Biochemist: Which surface does this minibinder cover on its target, a DUF317 domain-containing protein from Actinomadura?

The target sequence is MEIPPSPPVAPSPLDAWRARRHLGRLARRLRRRGWTAQARFTASPPLLRVFDARVPRIGDSIAANREEAGWWFMSSTGERLAPCADPDWAVSKISVQLAPFISCALERQGPL

The 70-residue starting design is EPPIPLTVEEAKEILAEVFKDNPALAKKLQEYIEKYRDRILIYLVGDEIVIVPKDAENPAQGFEIDLKEQ

Structural biologist: It covers a hydrophobic patch formed by the target's Ile58, Leu98 and Phe101, along with the adjoining strand and loops. The binder's second helix lies over Phe101, while its third strand makes backbone hydrogen bonds with target Arg57 and Gly59. All structures and outcomes here are computed, not measured.

Biochemist: What does N22D/F63I do to the binder?

Structural biologist: The mutant ranks far lower than the start. Binder Asn22 originally hydrogen-bonds to the backbone of target Cys104, and Phe63, on the third strand, fills the hydrophobic patch. Isoleucine may fill it poorly, but the mutant cannot be placed reliably, and neither substitution is tested alone. The start remains the working design.

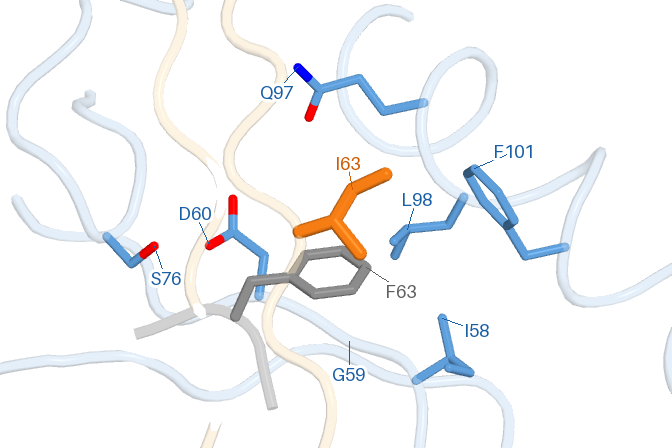
F63I is shown among target residues including Ile58, Leu98 and Phe101, with the old side chain gray, the new one orange and the target's residues blue. Each close-up shows one of several predicted models, with close polar atoms joined by dashes; the text counts only contacts that most of the models share.

Biochemist: How does F19V/A24E fare?

Structural biologist: It comes out behind and is dropped. Phe19, on the binder's first helix, rests against target Arg57, while Ala24, on the second, grazes target Cys104. Valine may be too short to reach the arginine, though no dependable pose is available to confirm that.

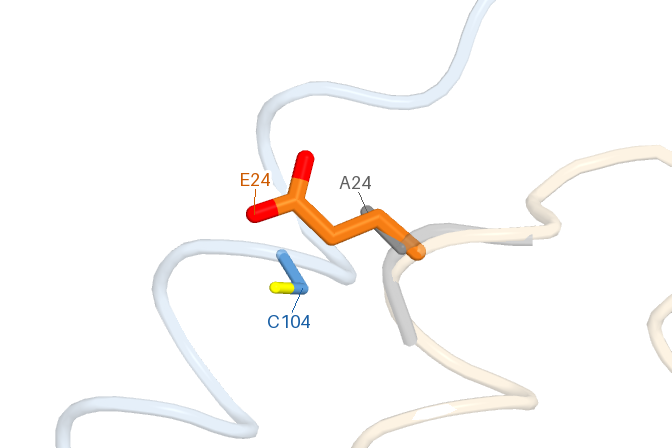
A24E is shown beside target Cys104.

Biochemist: And V18K/L29H?

Structural biologist: That pair falls far behind, so the start stays. Binder Val18 only brushes target Arg57, but binder Leu29 sits against target Ile58 and Phe101. A polar histidine probably suits that greasy spot badly, although the mutant's placement is uncertain and the lysine could contribute.

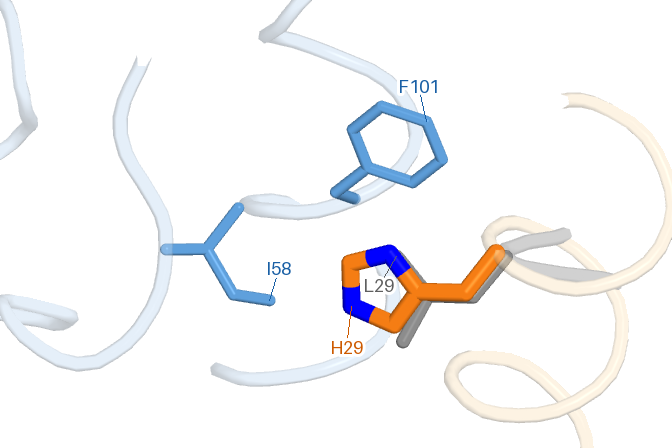
L29H is laid onto the earlier design's pose, beside target Ile58 and Phe101.

Biochemist: What about Y32K?

Structural biologist: It ranks higher and becomes the working design. Tyr32, on the binder's second helix, contacts target Thr77 and Phe101 and hydrogen-bonds to Gln97; lysine keeps only the Phe101 contact. Elsewhere, binder Lys28, Asn58 and Gln61 pick up target Cys104, Ser44 and Pro45, respectively, while binder Ile40 leaves Thr77. Removing the ring may let the binder settle differently.

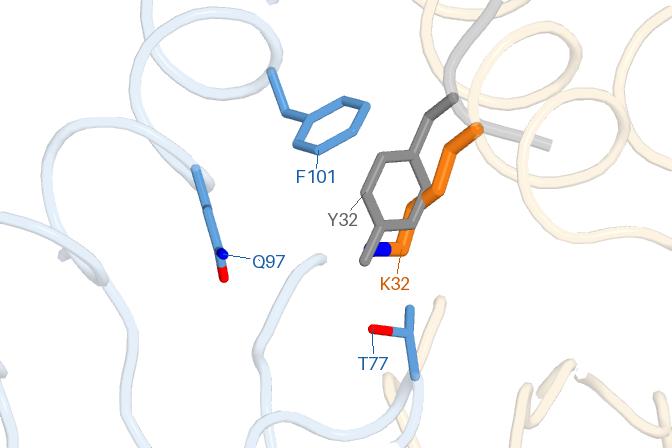
Y32K is shown with target Thr77, Gln97 and Phe101.

Biochemist: Where does Y36H/K68Q land?

Structural biologist: Far behind the working design, so it is discarded. Binder Tyr36 lies against target Thr77 and hydrogen-bonds to Glu79, while binder Lys68 bonds to target Arg57 through its backbone. The shorter histidine might miss the glutamate, but the prediction gives no trustworthy arrangement to inspect.

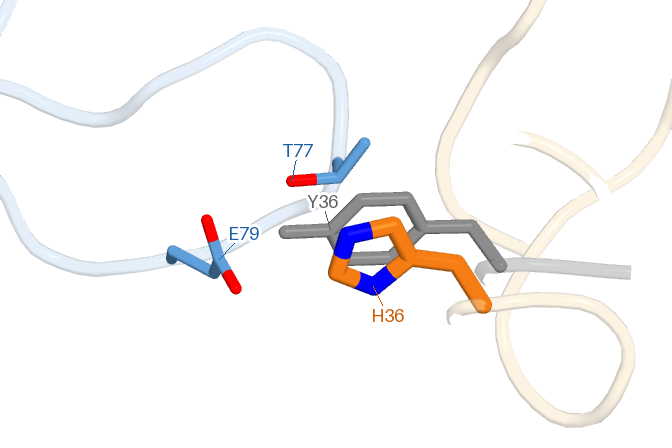
Y36H is shown with target Thr77 and Glu79.

Biochemist: What happens with E57Q/E64Y?

Structural biologist: The mutant comes out ahead, and both substitutions are kept. Binder Glu64 forms salt bridges with target Arg40 and Arg49. Tyrosine gives those up but spreads over the target's Arg49, Arg57, Ile58 and Gly59, hydrogen-bonds to its Pro56 backbone and preserves the strand pairing. Binder Glu48 now pairs with Arg49. The ring's broad packing is a plausible reason, though binder position 57, without a stable contact in either form, may also matter.

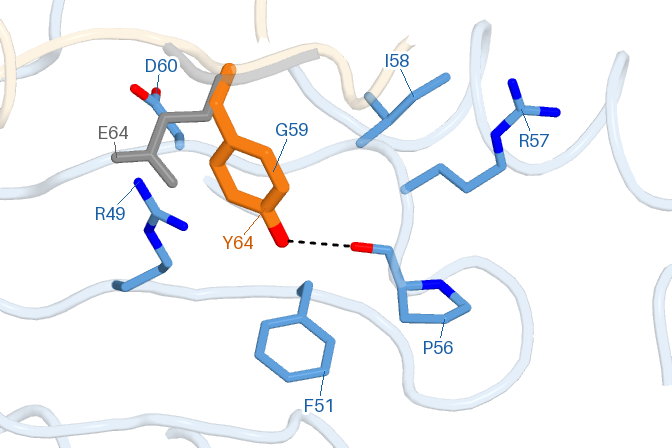
E64Y is shown with target residues including Arg49, Pro56, Arg57 and Gly59.

Biochemist: How about K32E/P53S?

Structural biologist: It ranks lower and is set aside. Binder Glu32 still touches target Phe101. Pro53, on the binder's second strand, covers the target loop from Ser76 to Gly78; serine touches Thr77 and makes a backbone hydrogen bond with Ser76. Binder Arg39 loses a salt bridge to target Glu79, and binder Ala60 a hydrogen bond to target Ser61. Either substitution could be responsible.

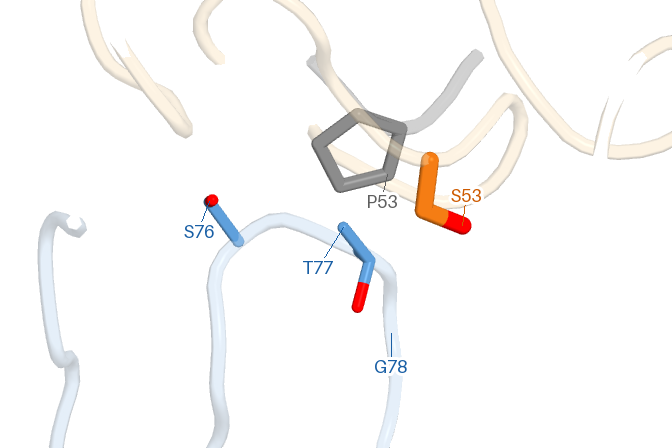
P53S is shown with target Ser76, Thr77 and Gly78.

Biochemist: What comes of A24K/D66G?

Structural biologist: This one ranks higher and takes over as the working design. Where alanine hardly reached, binder Lys24 leans on target Cys104 and forms a salt bridge with Glu107. Binder Gly66 loses the aspartate's packing against target Arg57 but retains the backbone hydrogen bonds, which need no side chain. Binder Gln57 also gains a bond to the backbone of target Val9.

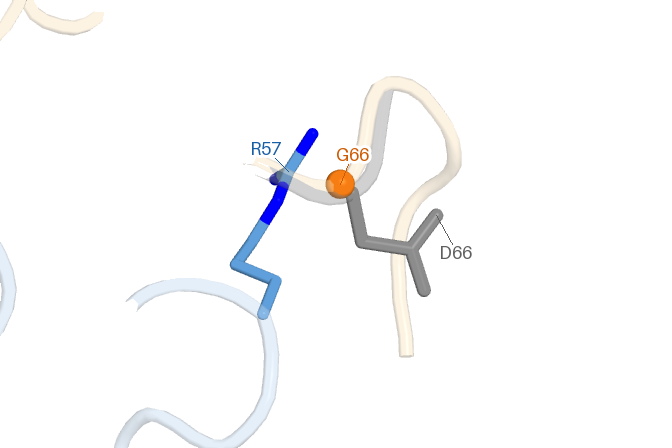
D66G is shown beside target Arg57.

Biochemist: And K28Y/E48D?

Structural biologist: The prediction puts it behind, so neither is kept. Binder Lys28 spans target Pro100, Phe101 and Cys104, whereas tyrosine misses Pro100. At binder position 48, the shorter aspartate loses the salt bridge to target Arg49. Both losses could count.

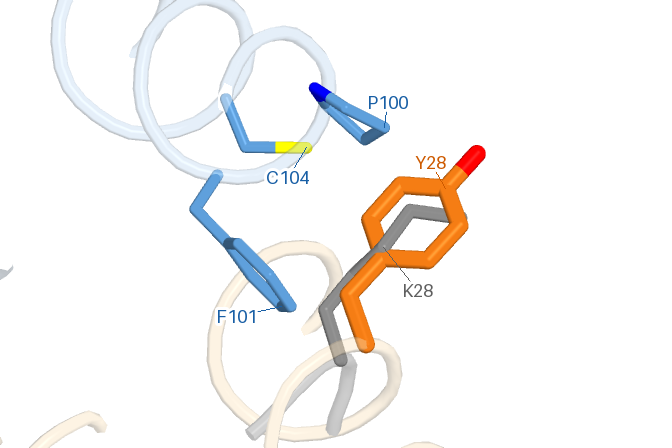
K28Y is shown with target Pro100, Phe101 and Cys104.

Biochemist: How does L25F/Q61K compare?

Structural biologist: It ranks far lower and is dropped. Binder Phe25 touches the same target residues as the leucine: Ile58, Phe101, Cys104 and Ala105. Binder Lys61 keeps the glutamine's contact with target Leu47 but loses Pro45. The larger ring may crowd the patch, but these small contact changes hardly explain so large a fall.

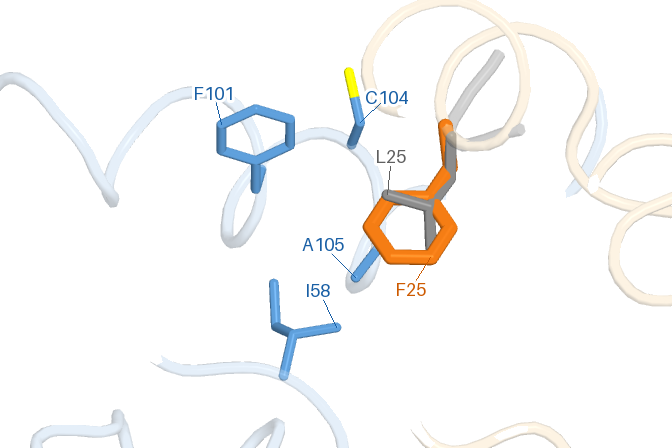
L25F is shown with target Ile58, Phe101, Cys104 and Ala105.

Biochemist: What does Q61I/K68I do?

Structural biologist: It comes out far behind, leaving the working design unchanged. Binder Ile61 still meets target Pro45 and Leu47, and binder position 68 skims target Arg57 either way. The salt bridge to target Glu107 and the bond to Val9 disappear, but contacts at the substituted loop positions offer no explanation.

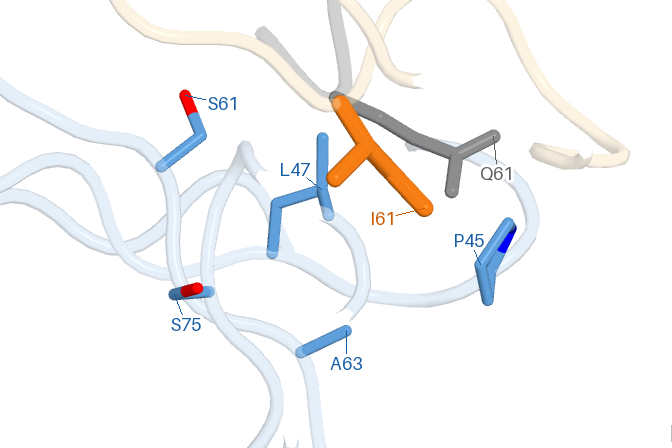
Q61I is shown with target residues including Pro45, Leu47 and Ser61.

Biochemist: What about K24A/R39K?

Structural biologist: It ranks about level and is not adopted. Binder Ala24 gives up the salt bridge to target Glu107, and binder Lys39 lacks the arginine's bridge to target Glu79. The bond to target Val9 goes too. These links therefore seem dispensable, perhaps because water competes for them.

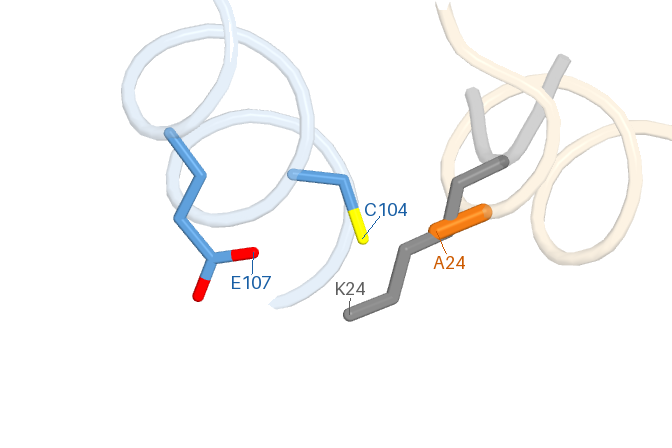
K24A is shown with target Cys104 and Glu107.

Biochemist: Where does P53S/E69P land?

Structural biologist: Ahead, and both substitutions carry forward. Binder Ser53 again trades some packing for a backbone bond with target Ser76, while binder position 69 only brushes target Arg57 before and after. The contacts leave the gain unexplained, though proline might steady the binder's tail. Serine is evidently tolerable here, which casts suspicion on K32E in the earlier pair without settling the matter.

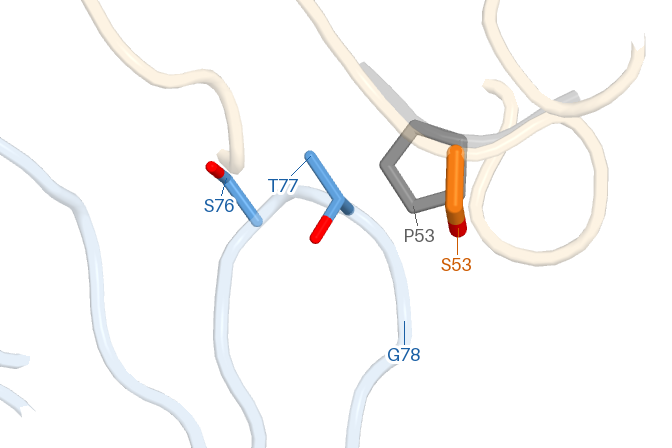
P53S is shown against target Ser76, Thr77 and Gly78.

Biochemist: How does D21L/F63L fare?

Structural biologist: The mutant ranks far lower and is discarded. Binder position 21 keeps its backbone bond to target Arg108. Binder Leu63, however, only skims the patch that phenylalanine fills, and binder Tyr36 loses hold of target Glu79. Leucine is hydrophobic too, but probably lacks the necessary size and shape.

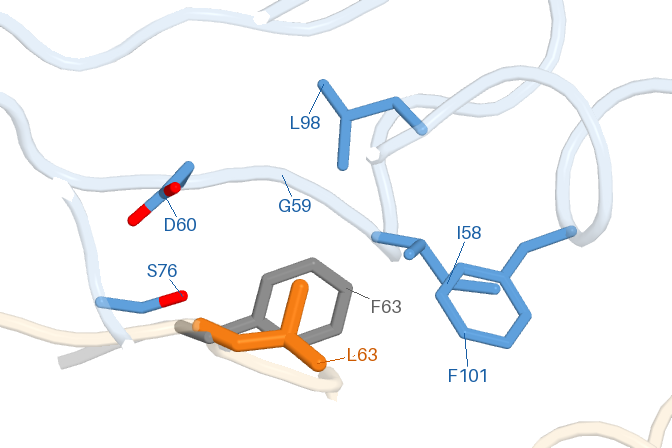
F63L is shown with target residues including Ile58, Leu98 and Phe101.

Biochemist: And F19Y/F63V?

Structural biologist: It also falls far behind and is not kept. Binder Tyr19 rests on target Arg57 as phenylalanine does. Binder Val63 retains target Asp60 and the backbone bond to Ser76, but loses Ile58, Gly59, Leu98 and Phe101. Isoleucine, leucine and valine at position 63 all accompany large falls, which points to the ring, although each comes with another substitution.

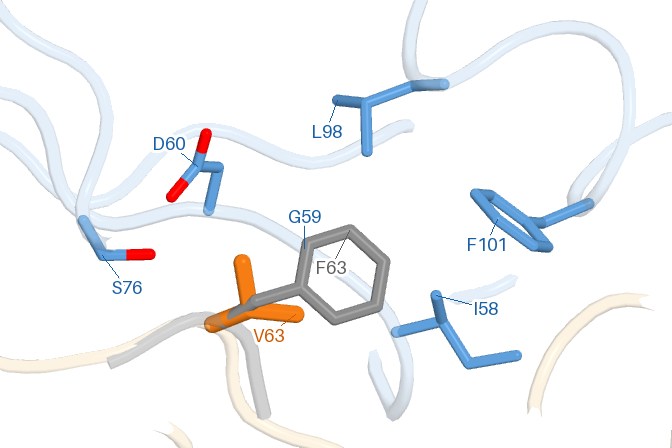
F63V is shown with target residues including Asp60, Ser76 and Phe101.

Biochemist: What happens with E17R/P59L?

Structural biologist: It ranks higher and becomes the working design. Neither binder position, 17 in the first helix or 59 in a loop, makes a lasting target contact before or after. Binder Ile40 regains target Thr77 and binder Gln57 meets target Pro45, so the effect is presumably indirect.

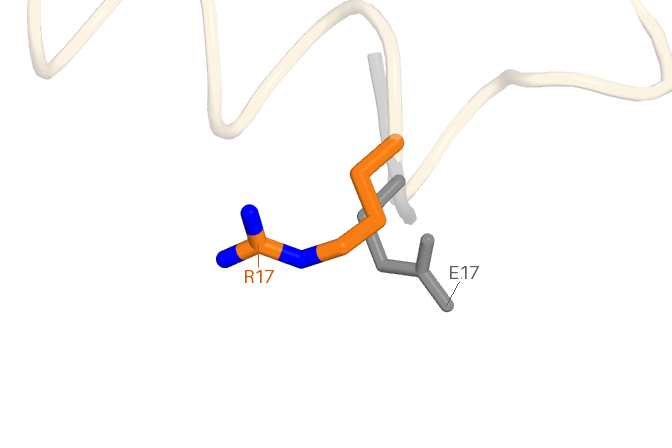
E17R is shown with no target residue near enough to draw.

Biochemist: How about Q61H/Y64D?

Structural biologist: That mutant comes out far behind and is dropped. Binder Gln61 lies on target Pro45 and Leu47, and binder Tyr64 covers the target strand around Gly59. Aspartate would remove that aromatic surface and may be too short for the salt bridges glutamate made. With no reliable pose, that remains an inference.

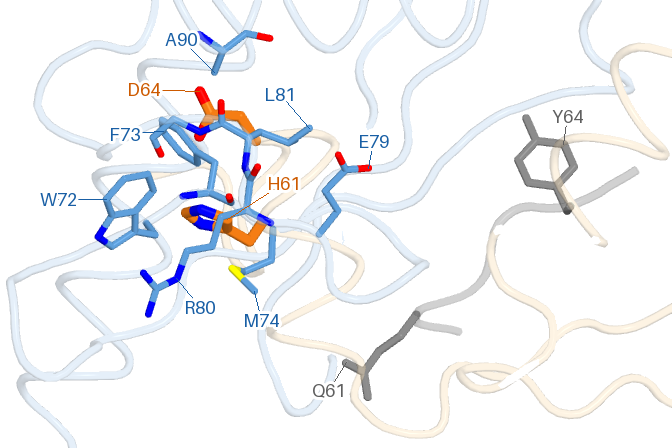
Q61H/Y64D is laid onto the earlier design's pose, with target residues including Trp72, Met74 and Glu79.

Biochemist: Which design is best overall?

Structural biologist: The one carrying E17R/A24K/Y32K/P53S/E57Q/P59L/E64Y/D66G/E69P. It ranks far higher than the start, and its interface is predicted with confidence.

Its sequence is EPPIPLTVEEAKEILARVFKDNPKLAKKLQEKIEKYRDRILIYLVGDEIVIVSKDAQNLAQGFYIGLKPQ

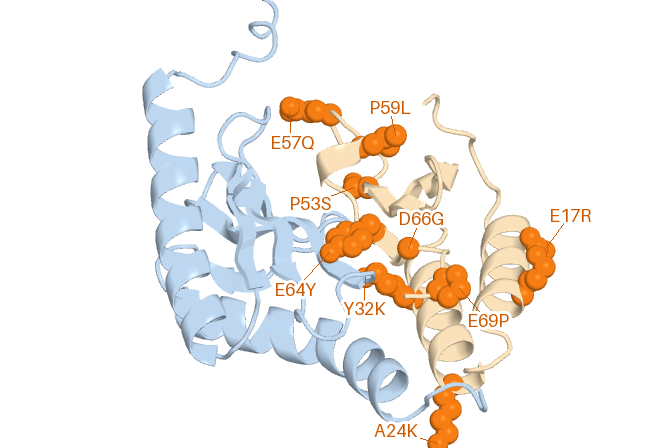
The whole final complex is shown with the target pale blue, the binder pale orange and the side chains that differ from the start as orange spheres.

Biochemist: So what does this target want from a binder?

Structural biologist: The predictions favor a closely fitted hydrophobic center, with binder Phe63, Leu25 and Leu29 covering the patch around target Ile58 and Phe101. Beside them, they favor lysines at binder positions 28 and 32, whose long side chains can lie along the target helix.

Along the target strand, they favor backbone pairing through binder positions 64 and 66, with tyrosine at 64 adding aromatic packing and glycine sufficing at 66. Around the rim, the best design keeps Phe19 against target Arg57, Tyr36 bonded to target Glu79, and Gln61 on target Pro45 and Leu47. The salt bridges from binder positions 24 and 39 appear optional.

The predictions argue against aliphatic replacements for binder Phe63, a bulky ring at 25, histidine at 29 or 36, aspartate at 64, and exchanging Gln61 for lysine, isoleucine or histidine. Each of those warnings rests on paired substitutions; only the gain from Y32K belongs to a single change.